Designing a minibinder against a DUF2190 family protein

A surface that mixes charged side chains with small polar and nonpolar ones poses an awkward chemical problem. A binder must cover the nonpolar parts while compensating any polar group it separates from water. The site considered here, formed by strands and loops of a DUF2190 family protein from Enterobacteriaceae, was such a surface. No experiments stood behind the structures or binding outcomes described here; all were computed predictions.

Target sequence: MSKNYVQDGTTVEWVNDSGKTVLSGELVVKDNLIGVAHADILQDGSGVLHTTGIFALPKEAEELTQGKRVYLRSDTATLTATESGNALVGTVWAAAETSDATVCVRLGY

Starting minibinder, 79 residues: SRAMFERILKILRVYEGNALELGDEDALREIREFMAELERILATGEYGDPEVARRARERYREINAIAAEVSEALKRRRQ

This is the structural model for those sequences.
Amino acid sequence: MSKNYVQDGTTVEWVNDSGKTVLSGELVVKDNLIGVAHADILQDGSGVLHTTGIFALPKEAEELTQGKRVYLRSDTATLTATESGNALVGTVWAAAETSDATVCVRLGY
Amino acid sequence: SRAMFERILKILRVYEGNALELGDEDALREIREFMAELERILATGEYGDPEVARRARERYREINAIAAEVSEALKRRRQ
Repeated sequence: MSKNYVQDGTTVEWVNDSGKTVLSGELVVKDNLIGVAHADILQDGSGVLHTTGIFALPKEAEELTQGKRVYLRSDTATLTATESGNALVGTVWAAAETSDATVCVRLGY
Repeated sequence: SRAMFERILKILRVYEGNALELGDEDALREIREFMAELERILATGEYGDPEVARRARERYREINAIAAEVSEALKRRRQ
């Protein structure tokens, strides 16, 4: 019964196949895997991604209200409330104004 | 694409305003230099070159770090 417990699922080990060094704090979206790098991860290296938690991440020049879903524009690596064409990242944890460079987001949900 | 560069330029105008308000001359110079480069790319049509786009995205990653520091410093000043 407890034999099928693996871990809390707050982190995942990930082999960086992105084609670049991933920096600590950078958002990684790979298929449906979403996480923030704990430390720098060299190309082909293994590292830890945080799959939960609240992170300050770069955003588009738009207002974001608490509780809004946010999505990643892959071309600019910035968050937006616009769903179409963008990968789901999480939920706005605290409101951010158009002039704020980052938004606090809870990963995943 | 052209639309990506236009969106980045819109974001950079916000960053410029923040750097001006804070009085961070080094950040302001970095942001304005990148804005001028993007305006040239848009004017000349170079946005269609994949290598130009790749370099612009990498430069933007660097600028985002600067912008986050400026934005955070402004929040502390307002406290």

The binder met the target with its first and third helices. Each variant was made from, and compared with, the working design, meaning the best design up to that point.

By the model's reckoning, the Tyr60Phe variant was a far stronger binder than the starting design. On helix 3, either ring rested against the target's Thr76 and Thr78. The substitution removed only a hydroxyl with no evident hydrogen-bond partner, so it may have spared the cost of pulling that group out of water. This variant became the working design.

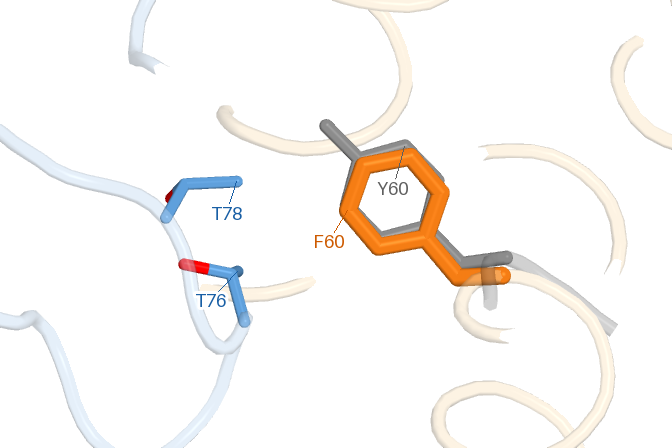
Tyr60Phe, with the old side chain in gray, the new one in orange, and target residues Thr76 and Thr78 in blue. In every panel, a dashed line is a polar contact in that particular model; the text follows the consensus of the predictions, so the two can differ.

With Arg61Met and Lys75Ile in place, the binder was predicted to fall far short of the working design. On helix 3, Arg61 had formed a salt bridge with target Glu26 and a hydrogen bond to the backbone of Thr21, despite lying against the positive Lys20. Binder Lys75 had touched target Asp100. The variant could not be placed reliably on the target, so its contacts were unknown, and neither substitution could be blamed alone.

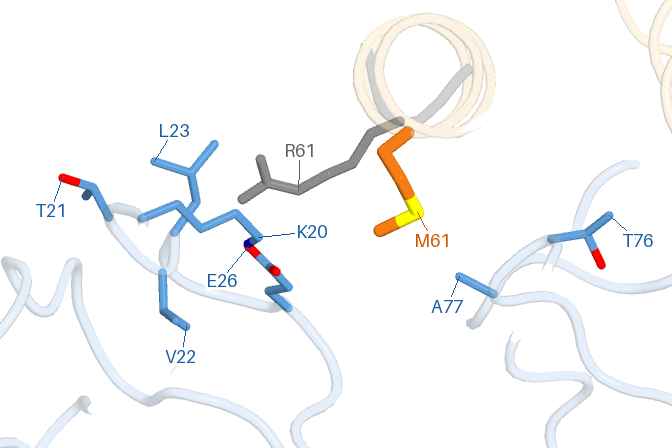
Arg61Met, with target residues including Lys20, Thr21 and Glu26.

For Phe60Gln, the predicted outcome was a large loss of affinity. Glutamine still reached target Thr76 but lost Thr78, and the salt bridge from binder Arg7 to target Asp75 disappeared. New contacts, from binder Ile11 to target Thr76 and from binder Asn64 to the backbone of target Ala77, did not compensate. The threonines' methyl groups probably suited a nonpolar ring better than an amide.

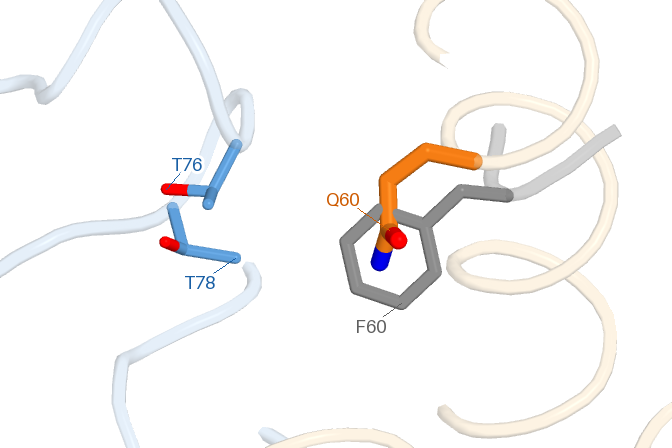
Phe60Gln beside target Thr76 and Thr78.

The Ala68Pro variant was expected to bind less avidly than the working design. Alanine had only grazed target Ala101 and Thr102, whereas proline sat against Thr102. Proline lacks the backbone amide hydrogen that helices rely on, so strain in helix 3 may have outweighed the closer contact.

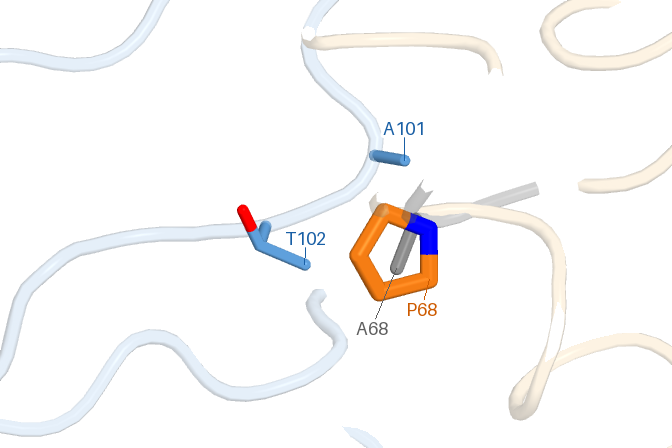
Ala68Pro beside target Ala101 and Thr102.

Ile11Gln made for a poorer predicted binder than the working design. On helix 1, isoleucine had leaned against target Glu60 and Thr78. Glutamine kept Glu60, traded Thr78 for Ala61, and hydrogen-bonded to the target backbone at Lys59 and Ala61. Such bonds replace ones already made with water, and here they were perhaps worth less than the nonpolar contact given up.

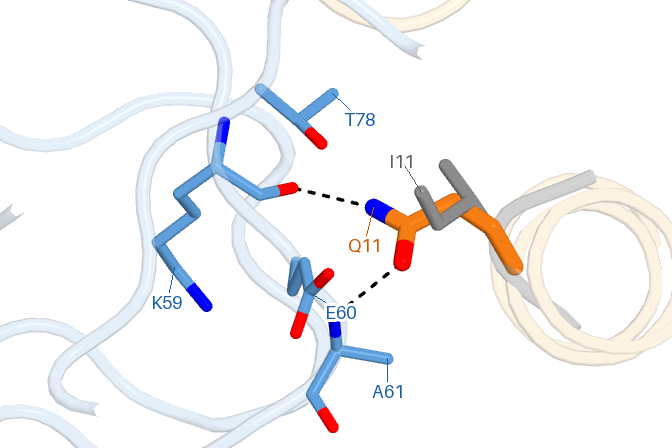
Ile11Gln among target Lys59, Glu60, Ala61 and Thr78.

The model judged the Arg57Leu variant about as good a binder as the working design. This helix 3 arginine had touched target Asp75 without forming a salt bridge, and leucine touched both Asp75 and Thr76. The charge therefore seemed dispensable, but the substitution offered no advantage and was not kept.

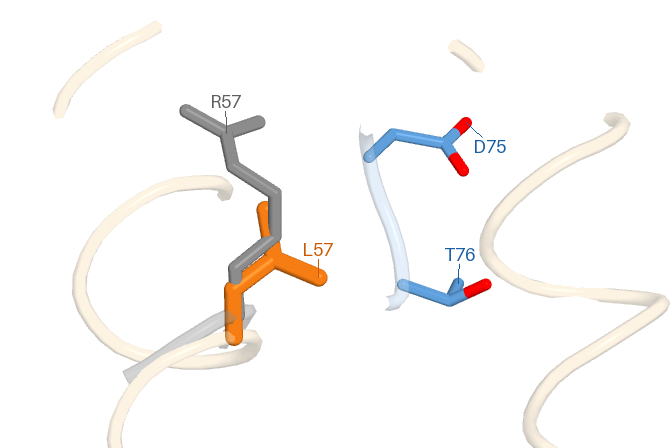
Arg57Leu beside target Asp75 and Thr76.

With Arg61Tyr in place, the binder underperformed the working design in the prediction. Tyrosine merely brushed target Glu26, giving up the salt bridge, the hydrogen bond to the Thr21 backbone and the contact with Lys20. A rigid, neutral ring apparently could not replace a flexible, positively charged hydrogen-bond donor.

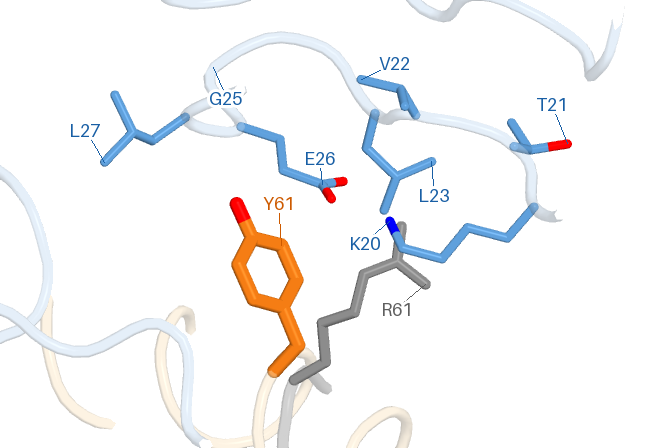
Arg61Tyr, with target residues including Lys20, Thr21 and Glu26.

The prediction for Met4Lys was a large loss of affinity. Both side chains lay against target Asp75 from helix 1, so the contacts did not explain the result. Lysine formed no salt bridge there, a reminder that neighboring opposite charges do not necessarily pair.

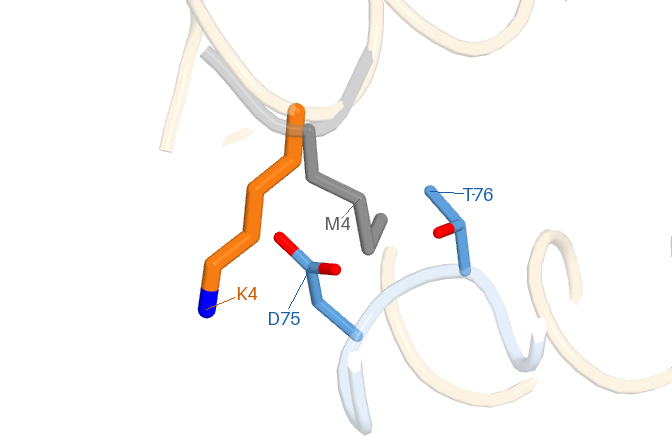
Met4Lys beside target Asp75 and Thr76.

The Asn64Ile variant was expected to bind more avidly than the working design. Before and after, this helix 3 position rested on target Pro58. A proline ring presents a hydrocarbon face, which probably suited isoleucine better than the small, polar asparagine. Ile64 joined Phe60 in the working design.

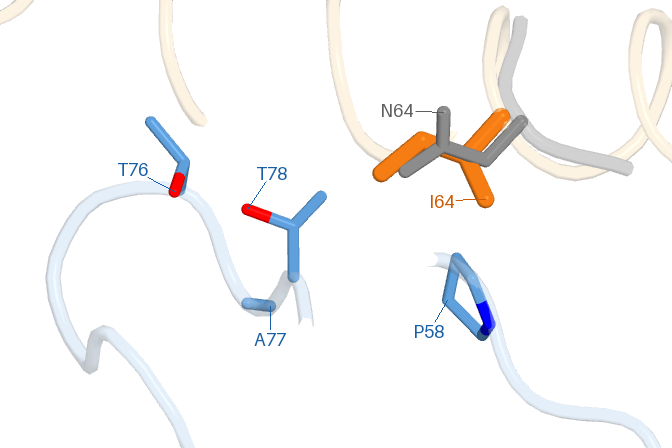
Asn64Ile near target Pro58, Thr76, Ala77 and Thr78.

Ile64Tyr gave a binder predicted to be on par with the new working design. Tyrosine kept the contact with target Pro58 and also reached Thr102, while binder Phe60 lost touch with target Thr76. The ring could plausibly cover proline as isoleucine had, with the gain and loss around it balancing. Isoleucine stayed.

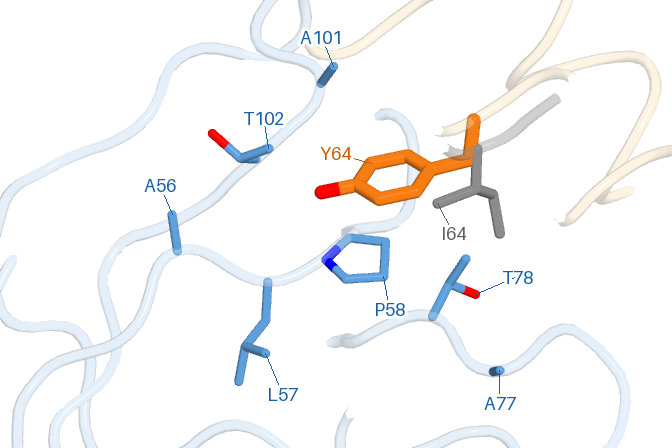
Ile64Tyr, with target residues including Pro58 and Thr102.

By the model's reckoning, the Ser71Glu variant bound about as well as the working design. On helix 3, serine had touched target Ala101 and hydrogen-bonded to its backbone. Glutamate preserved this and added hydrogen bonds to the backbone and side chain of target Thr102, while binder Ile11 gained contact with target Thr78. However, the new charge lay near the negative Asp100 of the target, and binder Asn18 lost its hydrogen bond to the backbone of target Ser99. These effects may have cancelled, and the working design was unchanged.

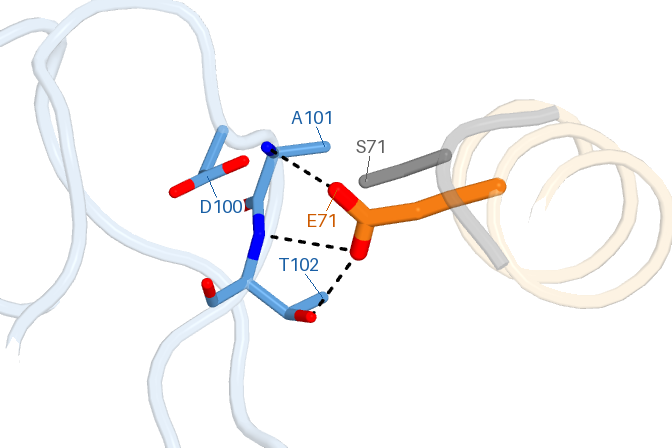
Ser71Glu beside target Asp100, Ala101 and Thr102.

With Ile11Asn and Ser71Met in place, the binder was predicted to perform far worse than the working design. Asparagine stayed against target Glu60 and bonded to the backbone of Ala61. Methionine lost serine's hold on target Ala101 and only skimmed Ser99 and Asp100. A nonpolar side chain had become polar and a hydrogen-bonding one nonpolar, and either or both could have been responsible.

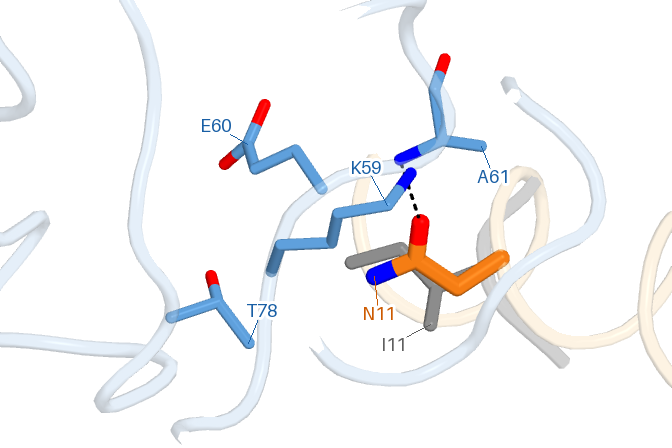
Ile11Asn among target Lys59, Glu60, Ala61 and Thr78.

For Lys10Arg, the predicted outcome was essentially no change in affinity. On helix 1, lysine had rested against target Ala61, which arginine scarcely reached, and binder Ile11 picked up target Thr78. The exchange conserved charge and seemed to disturb little. Lysine was retained.

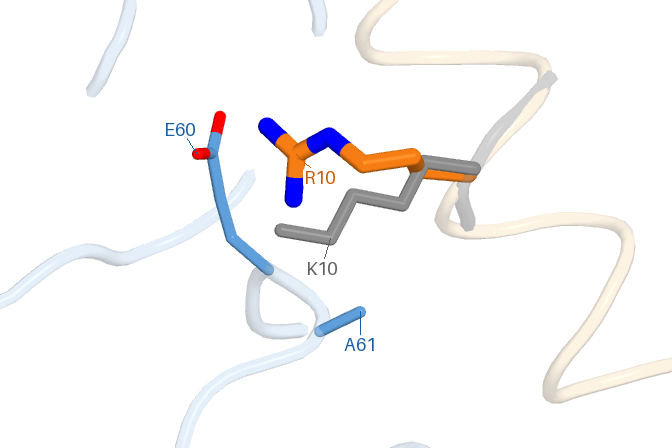
Lys10Arg beside target Glu60 and Ala61.

The variant combining Ala65Arg and Ser71Glu was expected to bind more avidly than the working design. Ala65, on helix 3, had made no lasting contact, but arginine reached target Leu23 and hydrogen-bonded to the backbone of Ser24. Binder Glu71 again bonded to target Ala101 and Thr102, and binder Ile11 again met target Thr78. Because Ser71Glu alone had been neutral in the same background, the gain probably came from the long arginine, either by itself or in cooperation with the glutamate. Both substitutions were carried forward.

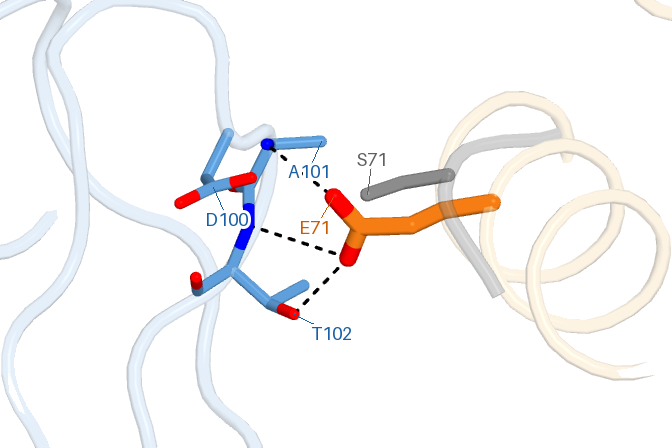
Ser71Glu in the paired variant, beside target Asp100, Ala101 and Thr102.

Arg61Thr yielded a poorer predicted binder than this working design. Threonine made no persistent contact with the target, leaving Lys20, Thr21 and Glu26 without their arginine partner. As with the other replacements at this position, the loss of a long, positive side chain was a plausible cause.

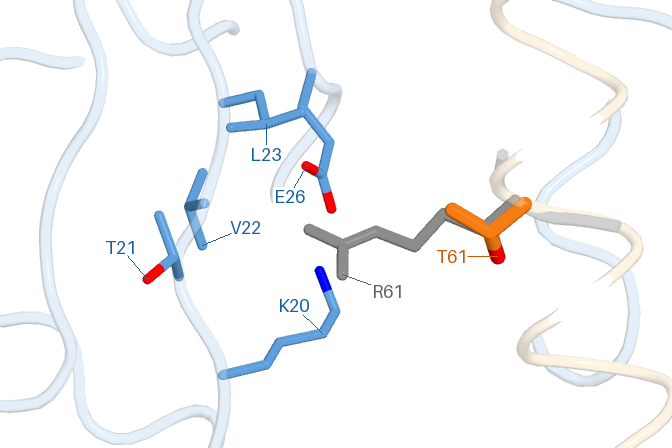
Arg61Thr, with target residues including Lys20, Thr21 and Glu26.

With Arg7Ala and Ile11Phe in place, predicted binding fell far below that of the working design. On helix 1, Arg7 had formed salt bridges with target Glu60 and Asp75 while lying against the like-charged Arg73, and binder Ile11 had touched target Glu60 and Thr78. No trustworthy bound arrangement emerged for the variant. Lost charge pairing and crowding by the larger ring were both possible causes, but they could not be separated.

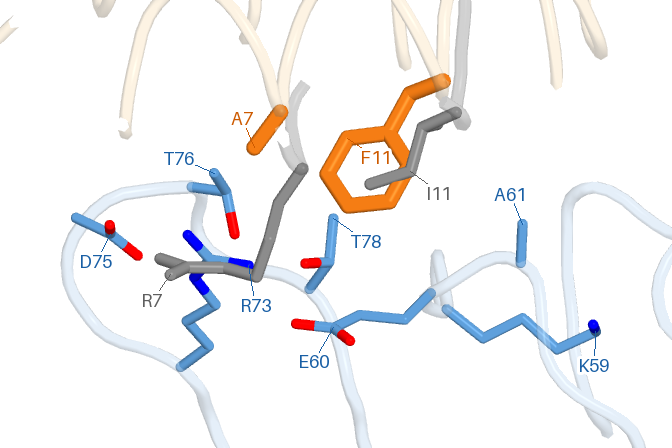
Arg7Ala and Ile11Phe, with target residues including Glu60, Arg73, Asp75 and Thr78.

For Asn18Asp together with Glu71Lys, the predicted outcome was a loss of affinity. On helix 1, Asn18 had hardly touched target Ser99 and Ala101, whereas aspartate hydrogen-bonded to Ser99. Lysine gave up glutamate's bonds to target Ala101 and Thr102 for a salt bridge with Glu97, a hydrogen bond to Ser99 and contact with Asp100. Binder Lys75 also paired with target Asp100, but binder Lys10, Ile11 and Arg57 lost contact with target Ala61, Thr78 and Asp75, respectively. The new attractions may have drawn the binder away from a better overall fit, and neither substitution was kept.

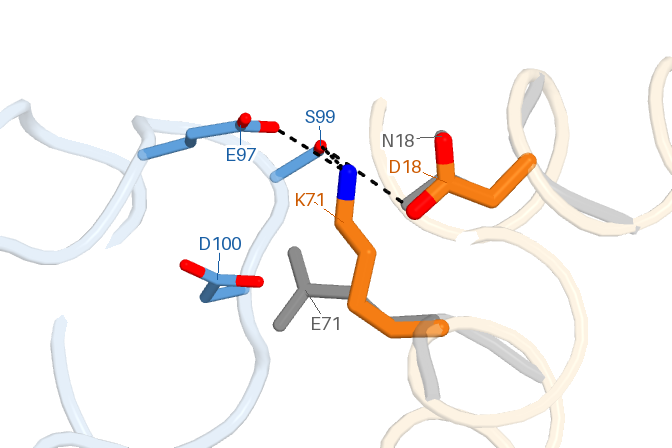
Asn18Asp and Glu71Lys near target Glu97, Ser99 and Asp100, with the old binder laid onto the new pose.

The best design overall thus carried Tyr60Phe, Asn64Ile, Ala65Arg and Ser71Glu. It was predicted to bind far better than the starting design, and its interface was modelled with confidence.

Final sequence: SRAMFERILKILRVYEGNALELGDEDALREIREFMAELERILATGEYGDPEVARRARERFREIIRIAAEVEEALKRRRQ

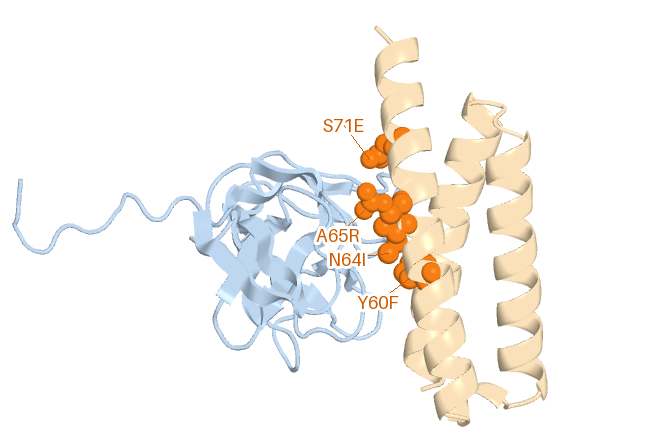
The final complex, with the target in pale blue, the binder in pale orange, and the side chains from Tyr60Phe, Asn64Ile, Ala65Arg and Ser71Glu as orange spheres.

Taken together, the predictions favored nonpolar cover for the target's threonines and proline. That meant phenylalanine at binder position 60 against target Thr76 and Thr78, isoleucine or tyrosine at 64 against target Pro58, and isoleucine at 11 beside target Glu60 and Thr78. Around these, they favored long polar side chains with definite partners: arginine at 61 for target Glu26 and Thr21, and arginine at 65 for target Leu23 and Ser24, accompanied by glutamate at 71 for target Ala101 and Thr102. Binder Arg7, bridging target Glu60 and Asp75, also looked worth preserving, although it was never changed alone. Binder positions 10 and 57 tolerated the replacements tried.

The predictions disfavored polar amides at binder positions 11 and 60, loss of arginine at 61, lysine in place of Met4, and proline at 68 within helix 3. They also argued against adding hydrogen bonds or salt bridges at the expense of the nonpolar contacts already in place.